# Nanobody substitutions against a cold shock domain-containing protein

The target is a cold shock domain-containing protein from Actinomycetes bacterium.

Target sequence: MKGVMLWFDEAKDYGFILTEDEERLYVNRDGFVDGAPVGRCARLPVRLMVAERDGRRMATEVSLVSEEPHGRARRRSTAIRASWR

Starting nanobody, numbered sequentially along the chain: QVQLQESGGGLVQAGGSLRLSCAASGSTLSNYDVGWYRQAPGKEREFVAGIYYGDFTRYADSVKGRFTISRDNDTVYLQMNSLKPEDTAVYYCAAVRIDDPYSTGSFDYWGQGTQVTVSS

Structure prediction before any mutation:
Amino acid sequence: MKGVMLWFDEAKDYGFILTEDEERLYVNRDGFVDGAPVGRCARLPVRLMVAERDGRRMATEVSLVSEEPHGRARRRSTAIRASWR
Amino acid sequence: QVQLQESGGGLVQAGGSLRLSCAASGSTLSNYDVGWYRQAPGKEREFVAGIYYGDFTRYADSVKGRFTISRDNDTVYLQMNSLKPEDTAVYYCAAVRIDDPYSTGSFDYWGQGTQVTVSS
Repeated sequence: MKGVMLWFDEAKDYGFILTEDEERLYVNRDGFVDGAPVGRCARLPVRLMVAERDGRRMATEVSLVSEEPHGRARRRSTAIRASWR
Repeated sequence: QVQLQESGGGLVQAGGSLRLSCAASGSTLSNYDVGWYRQAPGKEREFVAGIYYGDFTRYADSVKGRFTISRDNDTVYLQMNSLKPEDTAVYYCAAVRIDDPYSTGSFDYWGQGTQVTVSS
């Protein structure tokens, strides 16, 4: 499913994602495929799965969505960079 | 421990405007994500608008361009313009702490609701 990062606290190793269905999901460092975002990540688009652990819904298998608005294919290597402006 | 109170509902003609307010007693809403939901008789409760960490906002497609959610200190507002009869519902304010690691999947606190009635 799709969503956006709300925030991630690097010191506490958790944050929240807002899904396309308006659900706020907890995510920890282990929930990211290629590691948690470094730096500011607010509003970065993600893909995710929902897991249920101990009766808690949380995000898992989270990856940043790479967008190429000019038609360039960019899947040879992925460098996940959090950017915020 | 947070009690939410909605206000600003009422009867209005189609095409009119209303402004709903949500305030907390005993605390502030400044550290909360806040949403507006509505429920018409015989229908499921549905999302209307939300305001999240960093003043990021979201709207249901049915209200985009007509409704605006905003925050002023400890109060969250829903400005509703160009109202239609299908906007008739009880409107609920909902809140959840931004930084509670156990807050996931839903809002923890809900108001009692305020009735909005739009006549044709």

All structures and binding outcomes here are computed predictions, with no experiments behind them.

## CDR2 and its partner loop CDR3

The first design puts arginine in place of Tyr52, valine in place of Phe56 and lysine in place of Arg58 in CDR2, with valine in place of Ile98 in CDR3. Predicted affinity decreases sharply from the baseline, the starting nanobody, and no reliable binding mode emerges. In the baseline, both aromatic rings lie against target Leu6 and Leu18, Arg58 forms a salt bridge with target Glu22, and Ile98 meets target Trp7. Stripping the rings from the leucines is a plausible cause, though no substitution is isolated.

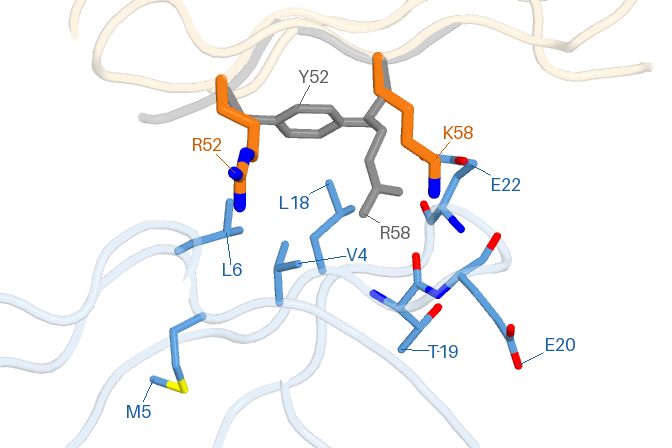
Arginine in place of Tyr52 and lysine in place of Arg58, overlaid on the baseline pose near target Leu6, Leu18 and Glu22, with old side chains gray, new ones orange and target residues blue. Throughout, dashed lines are the polar contacts of just the one model drawn; only those that persist from model to model count as bonds in the text.

Glycine in place of Phe56, with isoleucine in place of Ser103 in CDR3, is predicted to destabilize the complex greatly. The nanobody cannot be placed with confidence. Phe56 covers target Val4, Leu6, Leu18 and Arg43, whereas Ser103 only grazes target Phe16 and Arg24, so losing the ring seems the likelier cause.

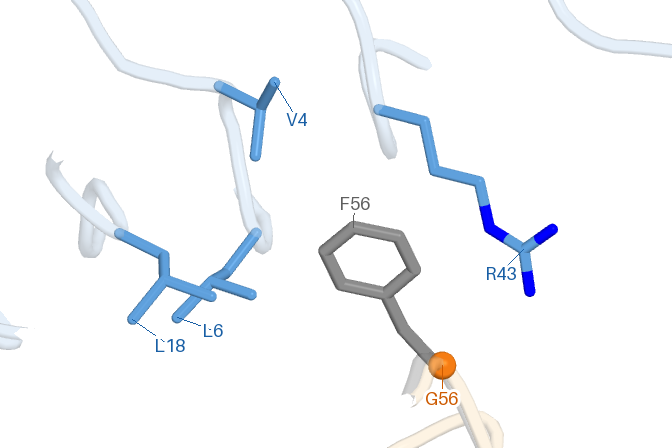
Glycine in place of Phe56, overlaid on the baseline pose near target Val4, Leu6, Leu18 and Arg43.

The next design has glutamate in place of Gly54, tyrosine in place of Phe56 and histidine in place of Arg58 in CDR2, plus lysine in place of Thr104 in CDR3. Predicted affinity increases, and this becomes the baseline. Glu54 gains a salt bridge to target Arg40, while Tyr56 keeps a ring against target Val4, Leu18 and Arg43. His58 still rests on target Leu18 and Glu22, without arginine's salt bridge. Lys104 gives up threonine's hydrogen bonds to the target backbone at Arg24, Tyr26 and Arg57. The new charge pair may help offset these losses, but the credit cannot be divided.

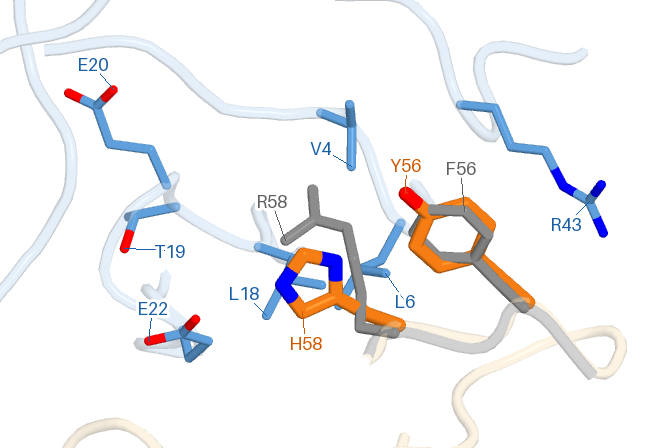
Tyrosine in place of Phe56 and histidine in place of Arg58, with target Val4, Leu18, Glu22 and Arg43.

## CDR1 and the neighbouring loops

In CDR1, threonine in place of Ser30 and aspartate in place of Asn31 are predicted to stabilize the complex, and both are carried forward. Neither position touches the target consistently before or after, so the contacts do not explain the gain.

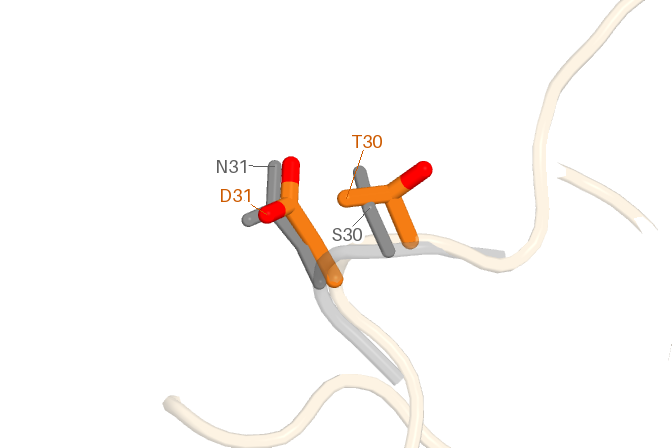
Threonine in place of Ser30 and aspartate in place of Asn31, with no target residue close enough to draw.

With valine in place of Ile98 and asparagine in place of Tyr102 in CDR3, predicted affinity decreases. Val98 preserves the packing against target Trp7 and the backbone hydrogen bond to target Arg24, and position 102 remains marginal to target Arg56. The cost may be indirect: binder Ser106 stops packing against target Arg24, although binder Asp99 gains contact with target Trp7.

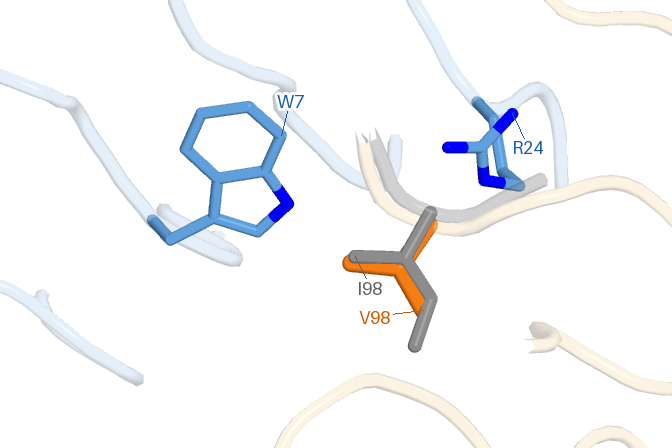
Valine in place of Ile98, beside target Trp7 and Arg24.

Glycine in place of Asp33 in CDR1 and proline in place of Glu54 in CDR2 are predicted to destabilize the complex severely, leaving its arrangement uncertain. The baseline's salt bridges from Asp33 to target Arg24 and from Glu54 to target Arg40 both become impossible. Proline also lacks a backbone NH and restricts loop shape, which could disturb the backbone hydrogen bond from position 54 to target Arg43.

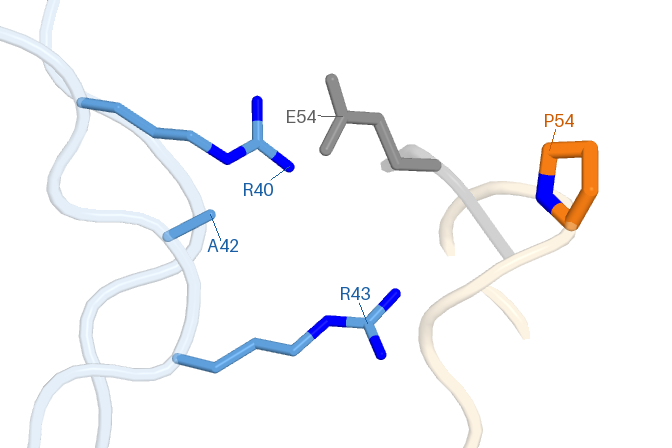
Proline in place of Glu54, overlaid on the baseline pose near target Arg40, Ala42 and Arg43.

## CDR3 beside target Tyr14 and Tyr26

Glutamate in place of Asp100 and valine in place of Pro101 decrease predicted affinity. Glu100 stays peripheral. Val101 keeps proline's contact with target Tyr14 and reaches target Tyr26, but loses the backbone hydrogen bond to target Arg56. Binder Ile98 and Ser106 also lose their packing against target Trp7 and Arg24, respectively. Proline's rigid ring may help hold the loop in shape.

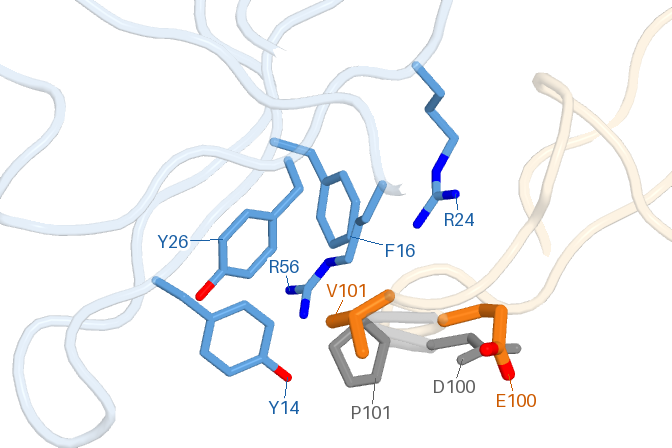
Valine in place of Pro101 and glutamate in place of Asp100, with the old binder overlaid on the new pose near target Tyr14, Phe16, Tyr26 and Arg56.

Phenylalanine in place of Pro101, with tryptophan in place of Ser106, is predicted to destabilize the complex. Phe101 meets target Tyr14 and Tyr26 and retains the backbone bond to target Arg56. Trp106 lies against target Glu22 and Glu23, giving up serine's packing and hydrogen bond at target Arg24. A small polar residue may fit better there, although the loss of proline could also contribute.

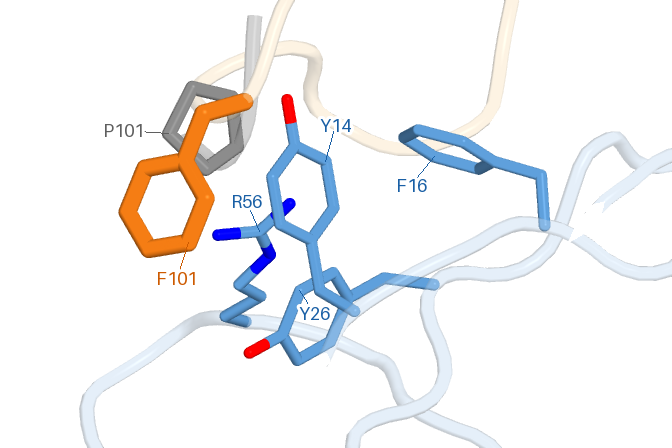
Phenylalanine in place of Pro101, with target Tyr14, Phe16, Tyr26 and Arg56.

## Around target Leu6, Trp7 and Arg24

With serine in place of Asp33 in CDR1 and aspartate in place of Tyr52 in CDR2, predicted affinity decreases steeply. No dependable docking arrangement remains. Serine cannot replace the salt bridge to target Arg24, and aspartate would put a charge where tyrosine covers target Leu6 and Leu18. Either mismatch could be responsible.

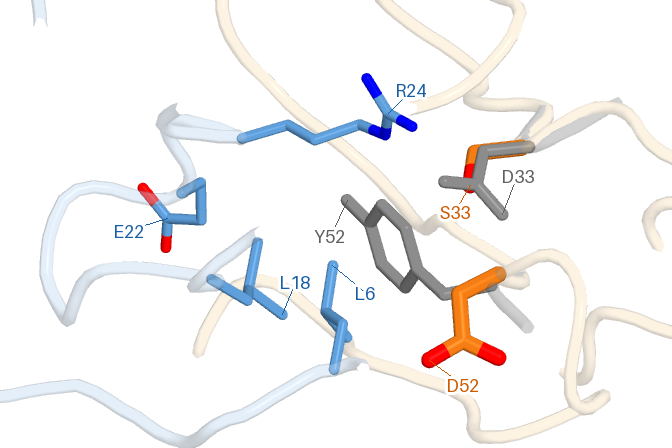
Aspartate in place of Tyr52 and serine in place of Asp33, overlaid on the baseline pose near target Leu6, Leu18 and Arg24.

Tryptophan in place of Ile98 and asparagine in place of Asp100, both in CDR3, are predicted to stabilize the complex and join the baseline. Trp98 keeps the packing against target Trp7 and the backbone hydrogen bond to target Arg24, and adds a backbone hydrogen bond to Trp7. Binder Tyr52 now leans on target Arg24, and binder Asp99 on target Trp7. Since position 100 still only brushes target Phe16, the broad indole ring is the more plausible contributor, though it is not tested alone.

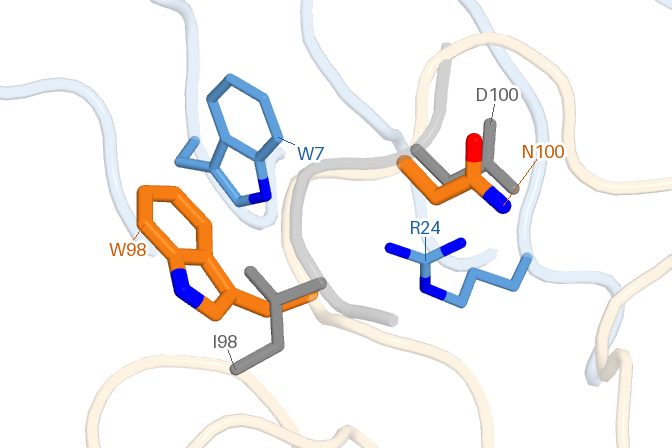
Tryptophan in place of Ile98 and asparagine in place of Asp100, with target Trp7 and Arg24.

Serine in place of Tyr52 and arginine in place of Trp98 bring a large decrease in predicted affinity, and the nanobody's position becomes uncertain. Serine is too short to reproduce tyrosine's coverage of target Leu6, Leu18 and Arg24. Arginine removes the ring facing target Trp7 and may be repelled by target Arg24.

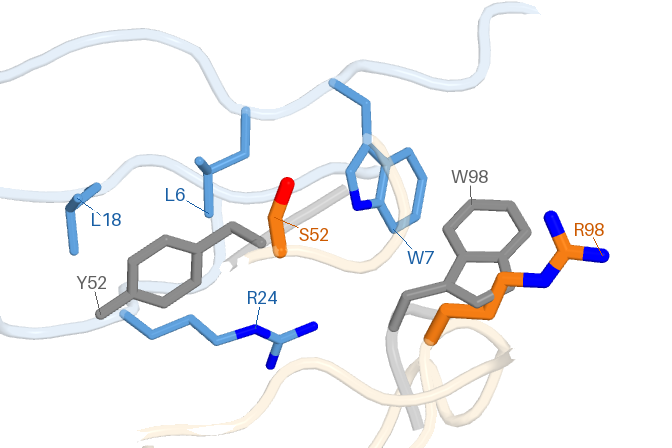
Arginine in place of Trp98 and serine in place of Tyr52, overlaid on the baseline pose near target Leu6, Trp7, Leu18 and Arg24.

## CDR2 beside target Val4, Leu18 and Arg43

Another design combines glutamate in place of Tyr53, serine in place of Glu54, arginine in place of Tyr56 and, in CDR3, leucine in place of Tyr102. It is predicted to destabilize the complex greatly and yields no trustworthy pose. It removes the Tyr53 ring from target Trp7 and the Glu54 charge from target Arg40, while Arg56 would bring like charge near target Arg43. These probably matter more than Tyr102, which hardly reaches the target.

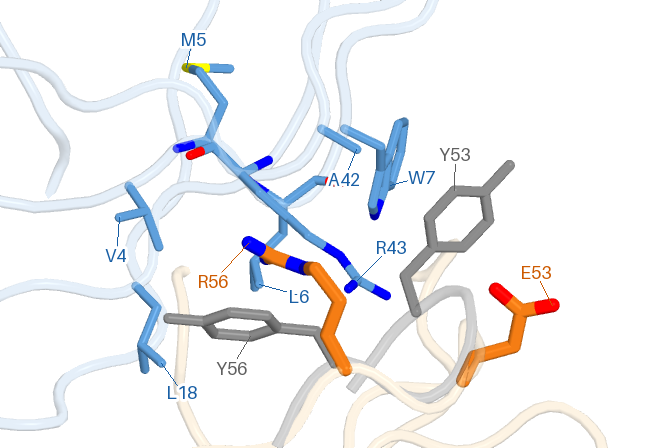
Arginine in place of Tyr56 and glutamate in place of Tyr53, overlaid on the baseline pose near target Val4, Trp7, Leu18 and Arg43.

With tyrosine in place of Asp33 in CDR1 and glutamate in place of Tyr56, predicted affinity decreases sharply and the binding mode is unresolved. Tyr33 has no charge to pair with target Arg24. Glu56 could in principle attract target Arg43, but seems a poor replacement for a ring against target Val4 and Leu18.

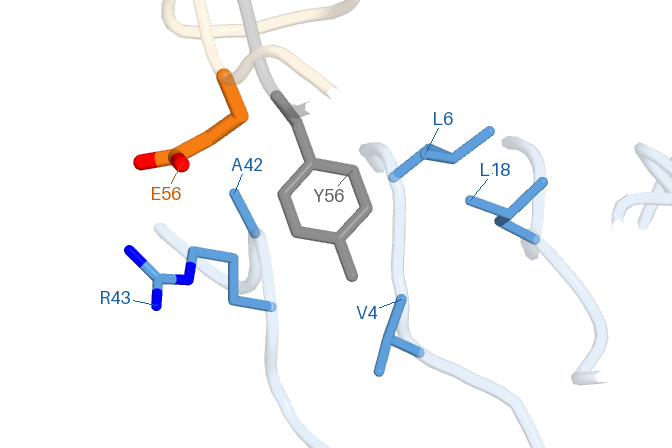
Glutamate in place of Tyr56, with target Val4, Leu6, Leu18 and Arg43.

Threonine in place of Tyr56 and isoleucine in place of Pro101 are predicted to destabilize the complex strongly. Thr56 touches target Leu6 and hydrogen bonds to target Arg43, but leaves target Val4 and Leu18. Ile101 adds packing against target Phe16 and Tyr26, yet binder Asp99 loses its backbone bond to target Tyr14 and binder Ser106 releases target Arg24. The new contacts apparently cannot make up for lost aromatic coverage and a disturbed CDR3.

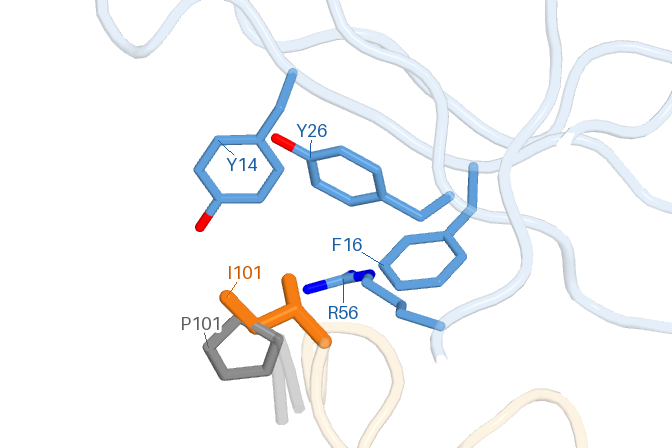
Isoleucine in place of Pro101, with target Tyr14, Phe16, Tyr26 and Arg56.

Asparagine in place of Tyr52 and phenylalanine in place of Tyr56 come with proline in place of Tyr102 and alanine in place of Gly105 in CDR3. Predicted affinity decreases greatly, with no convincing placement of the nanobody. Phenylalanine fits position 56 in the starting design, and Tyr102 and Gly105 make only glancing contacts. Losing the Tyr52 ring from target Leu6, Leu18 and Arg24 is therefore the main suspect, though proline could also distort CDR3.

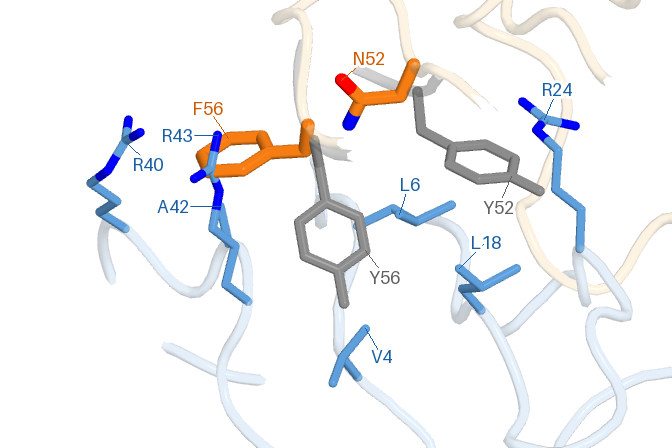
Phenylalanine in place of Tyr56 and asparagine in place of Tyr52, overlaid on the baseline pose near target Leu6, Leu18, Arg24 and Arg43.

## CDR3 beside target Phe16

Threonine in place of Ser103 and alanine in place of Gly105 leave predicted affinity essentially unchanged, and the baseline stays. Thr103 settles against target Phe16, which serine only skims, while Ala105 loses glycine's faint contact with target Arg24. Small additions appear to be tolerated here.

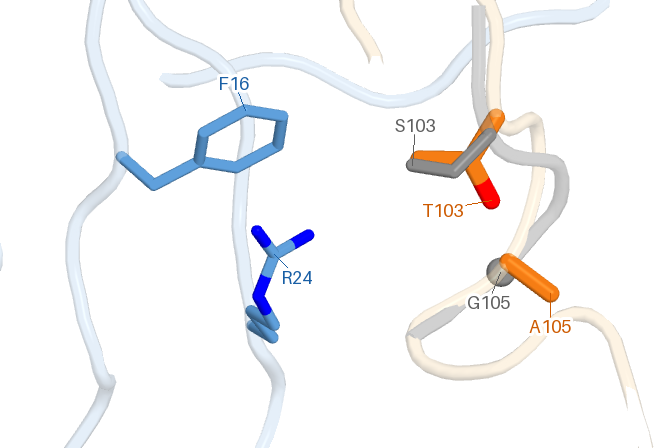
Threonine in place of Ser103 and alanine in place of Gly105, with target Phe16 and Arg24.

Tryptophan in place of His58 in CDR2, with tyrosine in place of Ser103, is predicted to destabilize the complex severely. Trp58 keeps contact with target Leu18 but loses target Glu22. Tyr103 presses against target Phe16 and Arg24, while binder Ser106 loses its packing and hydrogen bond at Arg24. One or both rings may be too bulky.

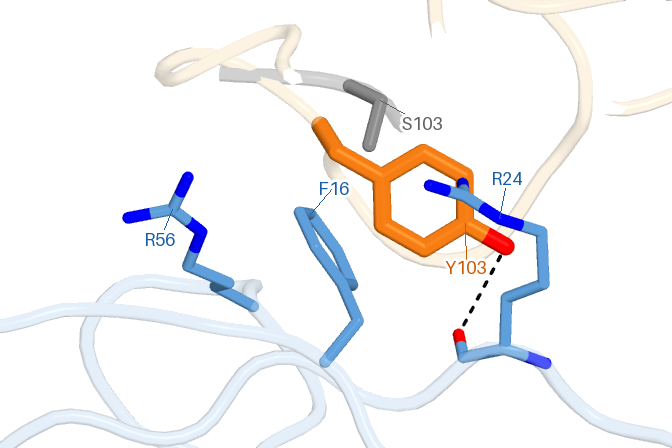
Tyrosine in place of Ser103, with target Phe16, Arg24 and Arg56.

## The whole interface

The best design is the baseline carrying Thr30, Asp31, Glu54, Tyr56, His58, Trp98, Asn100 and Lys104. Its predicted affinity is far higher than the starting nanobody's, and its interface is modelled with confidence.

Final sequence: QVQLQESGGGLVQAGGSLRLSCAASGSTLTDYDVGWYRQAPGKEREFVAGIYYEDYTHYADSVKGRFTISRDNDTVYLQMNSLKPEDTAVYYCAAVRWDNPYSKGSFDYWGQGTQVTVSS

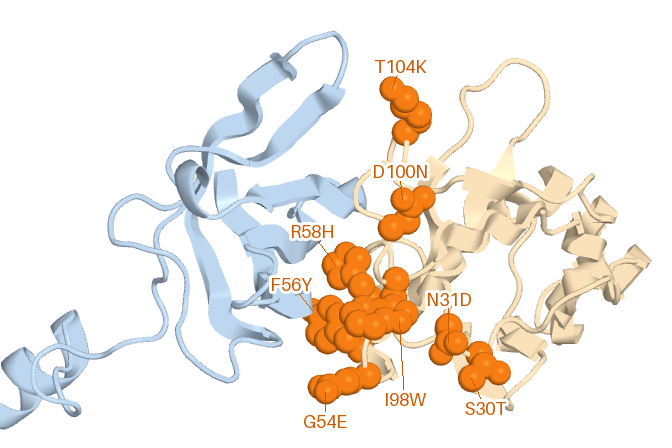
The final complex, with the target pale blue, the binder pale orange and side chains that differ from the start as orange spheres.

The predictions favor aromatic side chains over the target's nonpolar strand surface: binder Tyr52 and Tyr56 across target Val4, Leu6 and Leu18, and binder Tyr53 and Trp98 against target Trp7. They also favor acidic partners for the target's arginines, with binder Asp33 facing Arg24 and binder Glu54 facing Arg40. Histidine suits binder position 58, beside target Leu18 and Glu22. In CDR3, they favor rigid Pro101 against target Tyr14 and small, polar Ser106 bonded to the backbone of target Arg24.

They argue against small or charged residues at binder positions 52 and 56, removing the acids at 33 and 54, replacing Pro101, and bulky additions at 58, 103 or 106. Extra CDR3 packing brings no predicted benefit in designs where Ser106 loses its hold on target Arg24. Every design changes several residues, so each single-position preference remains an inference.